# Nanobody replacements against a copper-binding protein

The target was a copper-binding protein from Pseudomonadota.

Target sequence: MGKPAAGQTVHMANGKVTTVDTGTNVVTLAHEPVKSLNWPVMTMGFQVKDKMLLDKLIVGKTVDFEFTQAAKGYVITNE

Starting nanobody, numbered sequentially along the chain: QVQLVESGGGSVQAGGSLRLSCAASGNVSDLLQMGWFRQGPGKEREGVASIILRSGLPYYTDSVKGRFTISQDNAKNTIYLQMNSLKPEDTAMYFCAGATFEFFGHIYEQFYSYWGRGTQVTVSS

This is the structural model for those sequences.
Amino acid sequence: MGKPAAGQTVHMANGKVTTVDTGTNVVTLAHEPVKSLNWPVMTMGFQVKDKMLLDKLIVGKTVDFEFTQAAKGYVITNE
Amino acid sequence: QVQLVESGGGSVQAGGSLRLSCAASGNVSDLLQMGWFRQGPGKEREGVASIILRSGLPYYTDSVKGRFTISQDNAKNTIYLQMNSLKPEDTAMYFCAGATFEFFGHIYEQFYSYWGRGTQVTVSS
């Protein structure tokens, strides 16, 4: 289970997995707007630190996922 | 830390061309995307173009499509903005910006963590 560090805000999103880069553990998703962050529709790379989560993120699937902000981008914490 | 330094600004008559450069230094391996923003007199800053450094995939705001080209030279850690068919409406301070993750489909200012000081472009009619 990926749980957020103390003081981090968890954001919810829905998106279609477009690429999975197992060399960098970066998953790219074309996501619907993210209301909690006022984000429009975008395709973004997310880091996935949990190998079990990474295995569930399959190109072409639409998923509901949770993420947090990290120092250099965004990390998926749950699917 | 990453430092971004723009150059190539100046004054030109409408219809002319300018080429901007932005050199990155410091922890340049942290940069995954770079872009150009501009702020005209009395206007909010707006995105102009971006490029994903790994792939060279560009993205442009509608008002510059067909006239501006973003490009990169990764060996020099530098991006360029070739600006052709310049209009007075292109007059602005142009800023280089850098981001530590990739995104596409929007030029979204809040995703950029590093900013240059800007270079002025003035297009006279």
């Amino acid at each position: 289970m990926g749980k957020p560090a103390a003081g981090q805000t968890v954001h919810m999103a829905n998106g279609k997995v477009t690429t999975v880069d197992t060399g960098t553990n970066v998953v790219t998703l074309a996501h619907e707007p993210v209301k909690s962050l006022n984000w429009p529709v975008m395709t973004m790379g997310f880091q996935v630190k949990d190998k079990m989560l990474l295995d569930k993120l399959i190109v072409g699937k639409t998923v509901d996922f949770e993420f947090t902000q990290a120092a250099k981008g965004y990390v998926i914490t749950n699917e | 830390q990453v430092q971004l330094v723009e150059s190539g600004g100046g004054s030109v008559q409408a219809g002319g061309s300018l080429r901007l450069s932005c050199a990155a230094s410091g922890n340049v391996s942290d940069l995954l995307q770079m872009g150009w923003f501009r702020q005209g007199p009395g206007k909010e800053r707006e995105g102009v173009a971006s490029i994903i450094l790994r792939s060279g995939l560009p993205y442009y705001t509608d008002s510059v499509k067909g006239r501006f080209t973003i490009s990169q030279d990764n060996a020099k850690n530098t991006i360029y903005l070739q600006m052709n068919s310049l209009k007075p409406e292109d007059t602005a301070m142009y800023f280089c910006a850098g981001a530590t993750f990739e995104f596409f489909g929007h030029i979204y200012e809040q995703f950029y963590s590093y900013w240059g000081r800007g270079t002025q472009v003035t297009v006279s009619s």

All structures and binding effects here came from computation rather than measurement.

## CDR3 along the target's strand and loops

The first mutant, F103Y+Y108T, was predicted to underperform the starting design. In the binder's CDR3, Tyr103 rested on target Met44 as phenylalanine had. Tyr108, however, had packed against target Trp39 and Pro40 and hydrogen-bonded to the Asn38 backbone, while Thr108 held no lasting contact. Threonine was probably too short to reach that loop.

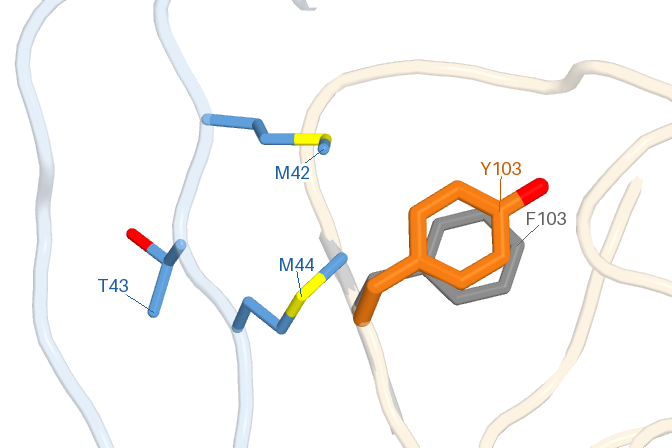
F103Y beside target Met42, Thr43 and Met44, with the old side chain gray, the new one orange and target residues blue. Dashes in these pictures mark polar contacts in a single prediction; some don't hold up in repeat predictions, and the text doesn't count them.

F101M+F104R was a computed regression from the running best, still the starting design. Binder Phe101 had lain against target Met44, Gly73 and Tyr74, and binder Phe104 had shared a backbone hydrogen bond with target Thr43. The mutant could not be placed reliably, so the cost of losing either ring remained unclear.

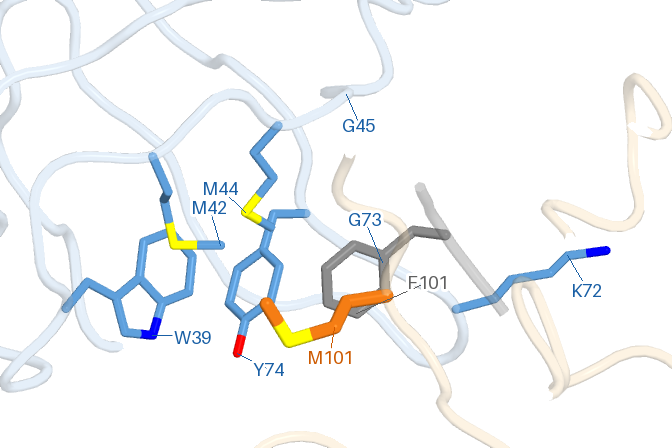
F101M with target Met44, Gly73 and Tyr74.

For R54H+F103Y, the prediction was a large setback. No dependable binding arrangement emerged, although Arg54, in the binder's CDR2, had made no steady target contact. Binder Tyr103 had reached target Met44 in the first mutant, which cast suspicion on His54 or the combination.

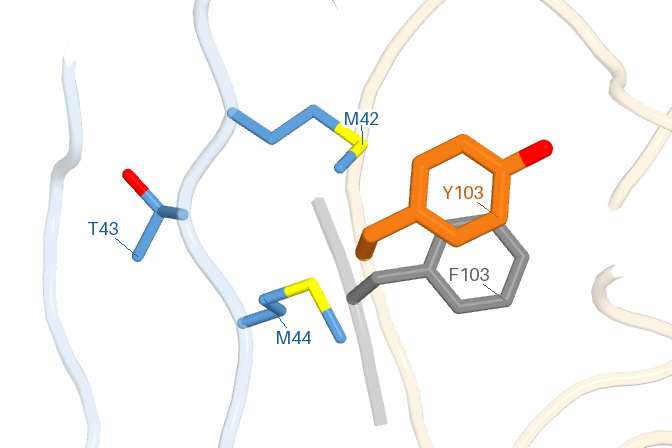
F103Y near target Met42, Thr43 and Met44.

With F103V+Y108F, the modelled complex was about as stable as before, and neither replacement was kept. Binder Val103 only grazed the target strand, while Phe108, lacking the hydroxyl, lost the bond to target Asn38 and settled on Pro40 and Met42. Nearby gains and losses may have balanced: binder Phe104 gained packing on target Thr43 and Met44, for example, while binder Phe111 left Met44.

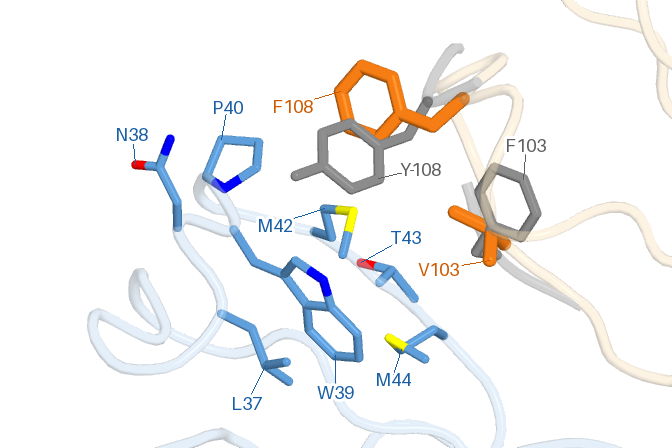
F103V+Y108F with target Asn38, Trp39, Pro40, Met42 and Met44.

E102Y+Y108M underperformed the running best in the prediction. Binder Tyr102 kept the backbone hydrogen bond to target Gly45 and added packing on Val26. Binder Met108 lay on target Pro40 and Met42, giving up tyrosine's contacts with Asn38 and Trp39. Either replacement could have been responsible.

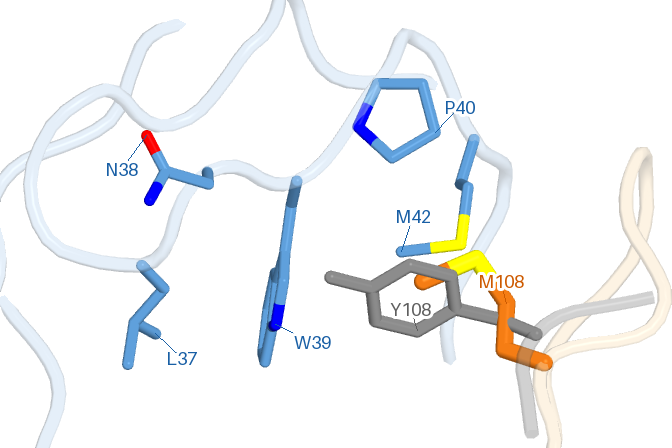
Y108M beside target Asn38, Trp39, Pro40 and Met42.

R54I+F101Y came out as a large predicted regression. The binder had no trustworthy placement. Its Phe101 had sat against target Met44, Gly73 and Tyr74, where an added hydroxyl might lack room or a hydrogen-bond partner, but that effect could not be separated from the CDR2 replacement.

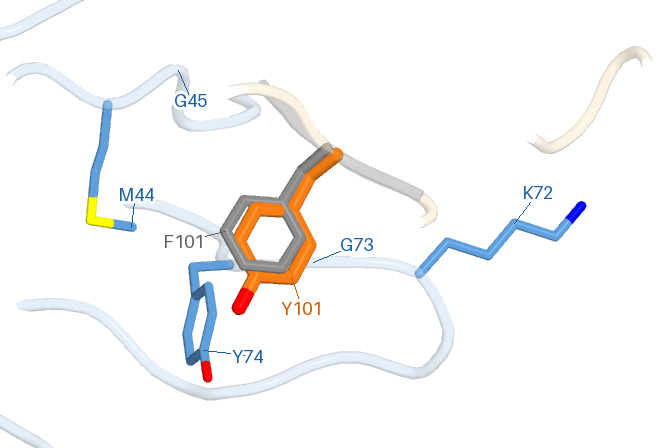
F101Y, laid onto the earlier design's pose, with target Met44, Gly73 and Tyr74.

The computed result for T100Q+Y108L was a setback. Binder Gln100 still leaned on target Lys72 but lost threonine's hydrogen bond to its backbone, plausibly because the longer side chain misplaced the donor. Binder Leu108 kept target Pro40 and traded Asn38 and Trp39 for Met42.

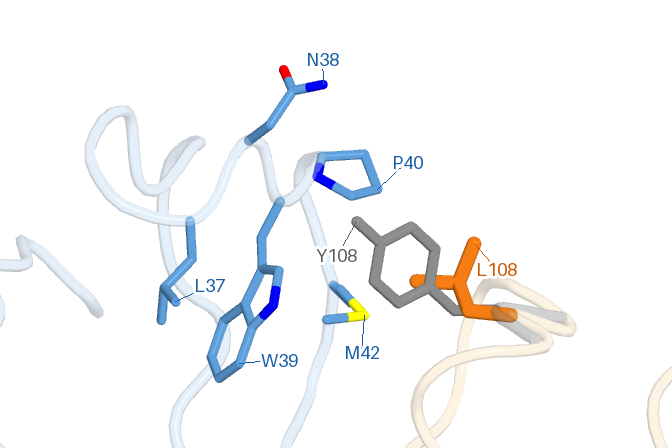
Y108L with target Asn38, Trp39, Pro40 and Met42.

Once the binder acquired L57S+Y108M, the complex was predicted to be more stable, and this became the running best. CDR2 position 57 had no persistent target contact before or after. Binder Met108 again covered target Pro40 and Met42, a nonpolar patch that may suit a flexible thioether, while binder Phe103 loosened from target Met44. Since Y108M had fared worse alongside E102Y, its partner evidently mattered, and methionine alone could not be credited.

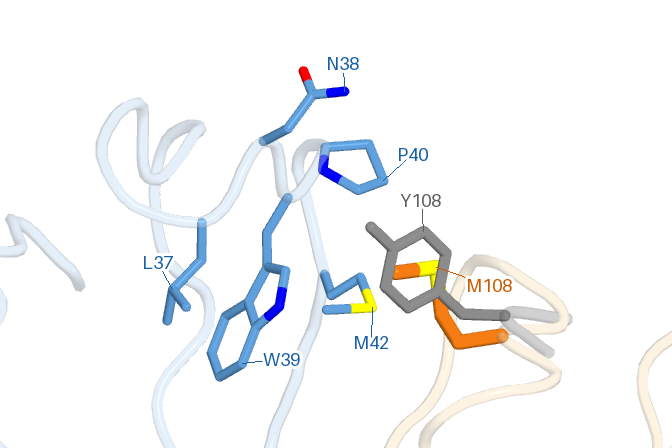
Y108M near target Trp39, Pro40 and Met42.

## The later part of CDR3, and CDR2 position 54

R54Q+F104Y was predicted to perform like the running best and was not carried forward. Binder position 54 still had no regular target contact, and Tyr104 preserved the bond to target Thr43. That bond joined backbone atoms, so a similar ring could reasonably leave it undisturbed.

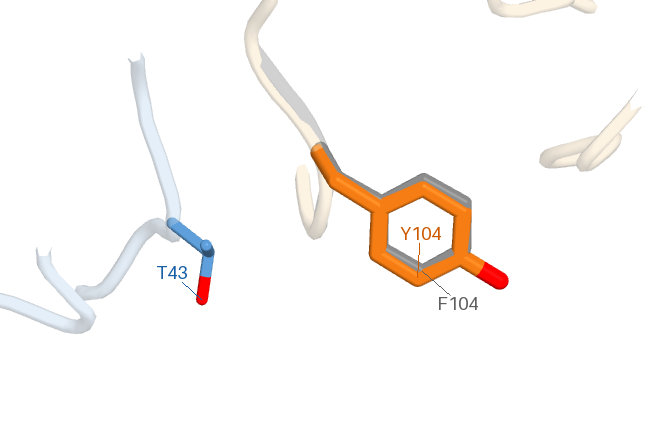
F104Y beside target Thr43.

R54N+H106R registered as a large computed regression. Binder His106 had packed against target Pro40 and Met42, whereas Arg106 merely brushed Pro40. New packing by binder Phe103 and Phe104 did not compensate. A long, charged side chain probably suited this patch less than a compact ring, though Asn54 could have contributed without engaging the target.

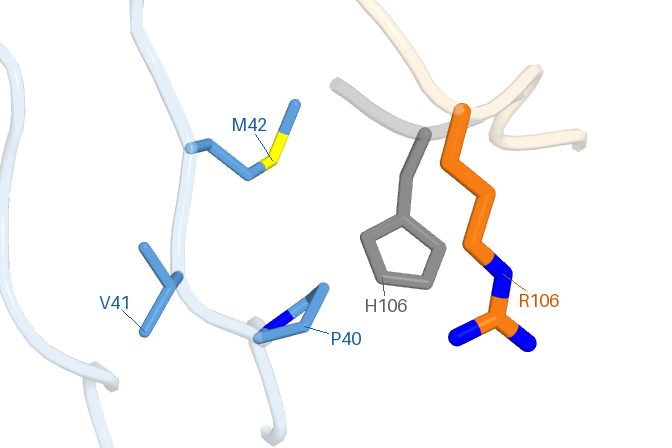
H106R with target Pro40, Val41 and Met42.

F103T+F104T amounted to a large predicted setback. Binder Phe103 had lightly touched target Thr43 and Met44, and binder Phe104 had paired with the Thr43 backbone, but the mutant yielded no credible complex. The rings may have helped shape CDR3 for that pairing.

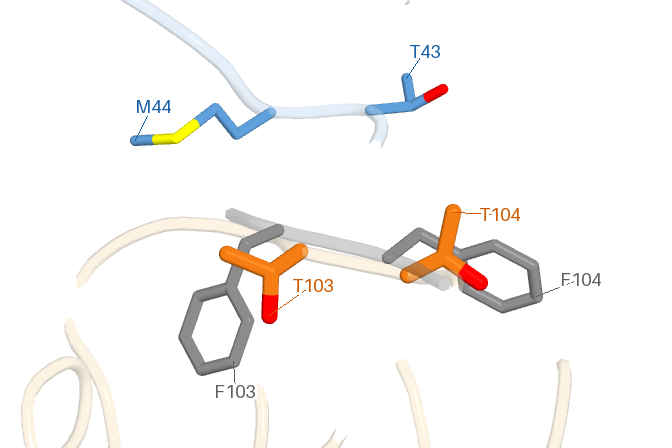
F103T+F104T beside target Thr43 and Met44.

Given F104P+F111L, the complex was expected to be far less stable. Its geometry was uncertain, but chemistry suggested two causes. Proline lacks a backbone NH and restricts the chain, a poor fit for pairing with target Thr43. Leucine also offered less surface than binder Phe111, which had spanned target Trp39, Met42, Met44 and Tyr74.

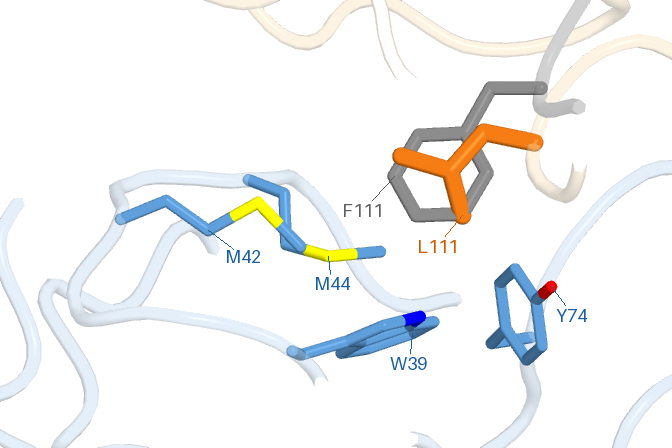
F111L among target Trp39, Met42, Met44 and Tyr74.

R54H+M108I fell far short of the running best in the prediction. Binder Ile108 kept target Met42 but lost Pro40, and binder His106 slipped off Met42. Branching near the backbone may have hindered the fit. However, His54, despite making no stable target contact, had now appeared in two large setbacks.

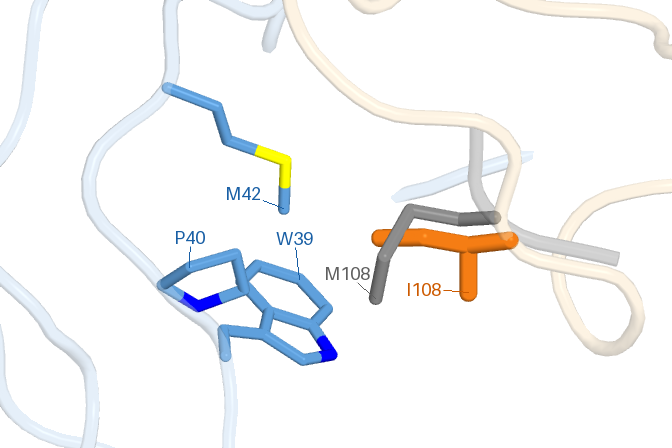
M108I with target Trp39, Pro40 and Met42.

F101Y+F111N was a steep computed regression. Both binder phenylalanines had touched target Met44 and Tyr74, and without them no convincing pose was found. Adding polar groups against this largely hydrophobic surface was a likely cause, though neither replacement was isolated.

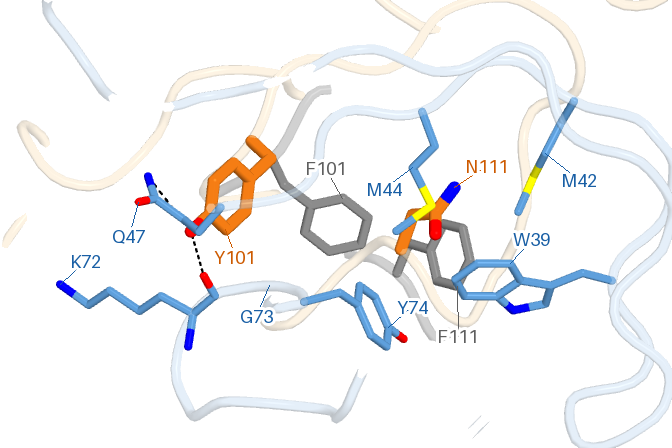
F101Y+F111N with target Trp39, Met42, Met44 and Tyr74.

## CDR1, CDR2 and the CDR3 contacts

For L32K+I52G, the prediction was an improvement, making it the running best. Neither binder position, in CDR1 and CDR2 respectively, steadily touched the target before or after. Yet packing appeared elsewhere: binder Asp30 on target Lys72, binder Phe103 on target Met44, and binder Phe104 on target Thr43. The effect was presumably indirect, perhaps through how the loops settled together.

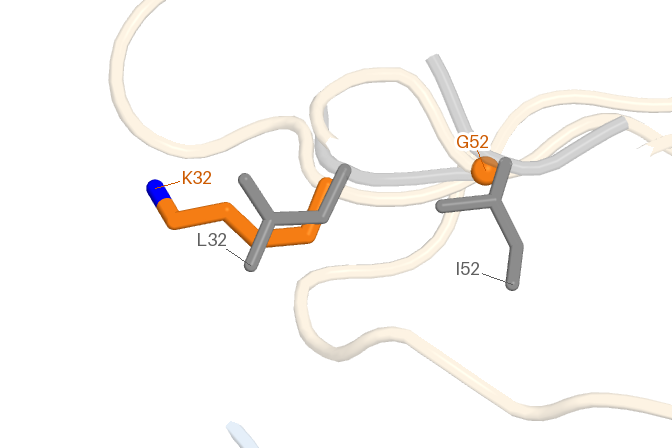
L32K+I52G, with no target residue close enough to be drawn.

With F103I+F104H, the modelled complex became far less stable. Binder Ile103 lost the packing on target Met44 and only skimmed Met42 and Thr43. Binder His104 kept the backbone bond to target Thr43 but no longer packed there, and binder Phe111 lost target Met44. Backbone pairing apparently needed side-chain packing around it.

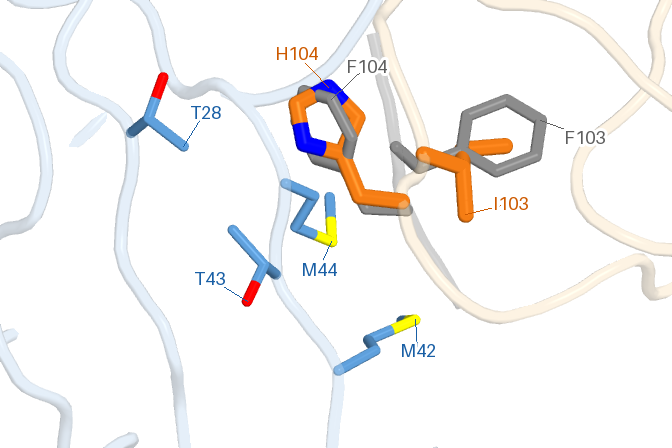
F103I+F104H with target Thr28, Met42, Thr43 and Met44.

T100E+F111R was predicted to underperform the running best by a wide margin. No reliable placement remained. Charged glutamate could not donate the hydrogen bond that binder Thr100 had made to the target's Lys72 backbone, and arginine would bring charge to where binder Phe111 had covered target Trp39, Met42 and Met44. Either could have done the damage.

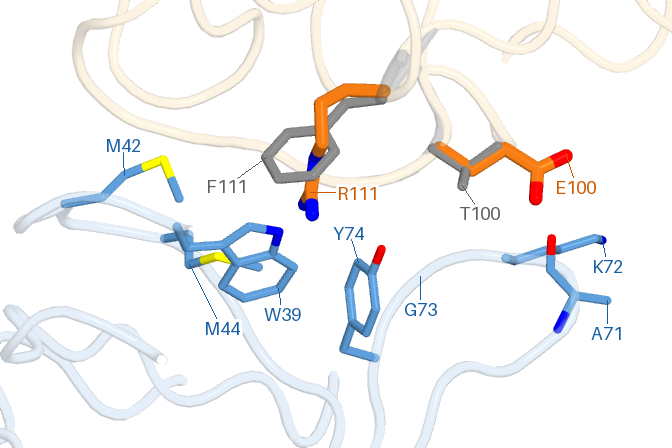
T100E+F111R, laid onto the earlier design's pose, with target Trp39, Met42, Met44 and Lys72.

T100Q+F103N marked a computed regression. Binder Gln100 again touched target Lys72 without the backbone bond, and binder Asp30 stopped packing there. Polar Asn103 made only glancing contact with the target strand, where phenylalanine had covered Met44. Both replacements plausibly contributed.

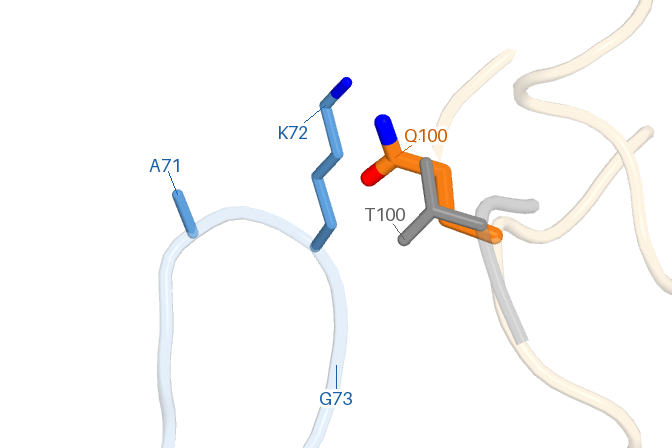
T100Q beside target Ala71, Lys72 and Gly73.

The predicted result for Q33A+F104Y was an improvement, and both replacements were kept. Binder position 33, in CDR1, had no sustained target contact either way, and Tyr104 retained the backbone bond and packing with target Thr43. Binder Met108 gained target Trp39, while binder Asp30 lost packing on target Lys72 and binder His106 lost a hydrogen bond to the target's Val41 backbone. F104Y had been neutral alongside R54Q, so an indirect benefit from Ala33 was possible, but the contacts did not settle it.

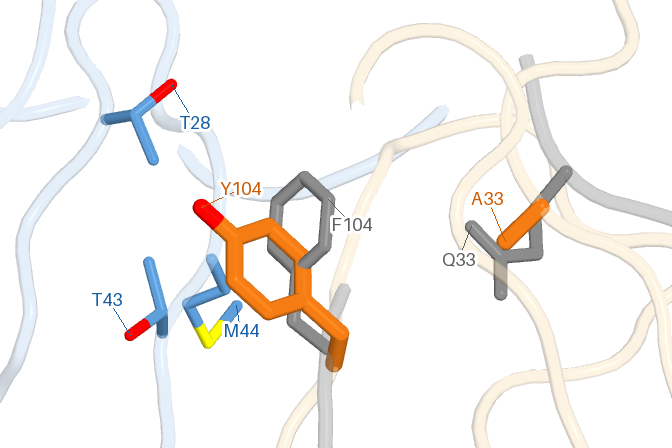
Q33A+F104Y with target Thr28, Thr43 and Met44.

## The whole interface

That last mutant was the overall best. It carried L32K+Q33A+I52G+L57S+F104Y+Y108M, had a confidently modelled interface, and was predicted to be far better than the start.

Final sequence: QVQLVESGGGSVQAGGSLRLSCAASGNVSDLKAMGWFRQGPGKEREGVASIGLRSGSPYYTDSVKGRFTISQDNAKNTIYLQMNSLKPEDTAMYFCAGATFEFYGHIMEQFYSYWGRGTQVTVSS

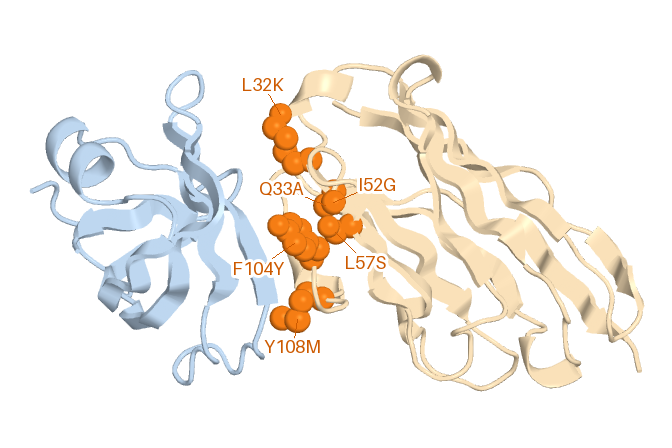
The final complex, with the target pale blue, the binder pale orange and side chains that differ from the start as orange spheres.

The predictions favored a CDR3 whose backbone, at positions 102 and 104, paired with target Gly45 and Thr43, surrounded by hydrophobic packing. On the binder, that meant phenylalanines at 101, 103 and 111 around target Met44, phenylalanine or tyrosine at 104, and a compact histidine at 106 on target Pro40 and Met42. Binder position 108 appeared to need enough nonpolar reach for target Pro40, finally supplied by methionine. At target Lys72, the favored designs kept a salt bridge from binder Asp30 and a hydrogen bond to the backbone from binder Thr100.

The predictions disfavored mutants with small polar residues or proline in the binder's 103–104 stretch, arginine at 106, threonine or isoleucine at 108, longer side chains at 100, or any tested replacement of Phe101 or Phe111. Every improvement included a smaller side chain at a CDR1 or CDR2 position without steady target contact, so those supporting loops looked worth exploring, with caution at Arg54. Because all replacements came in pairs, these single-position preferences remained inferences.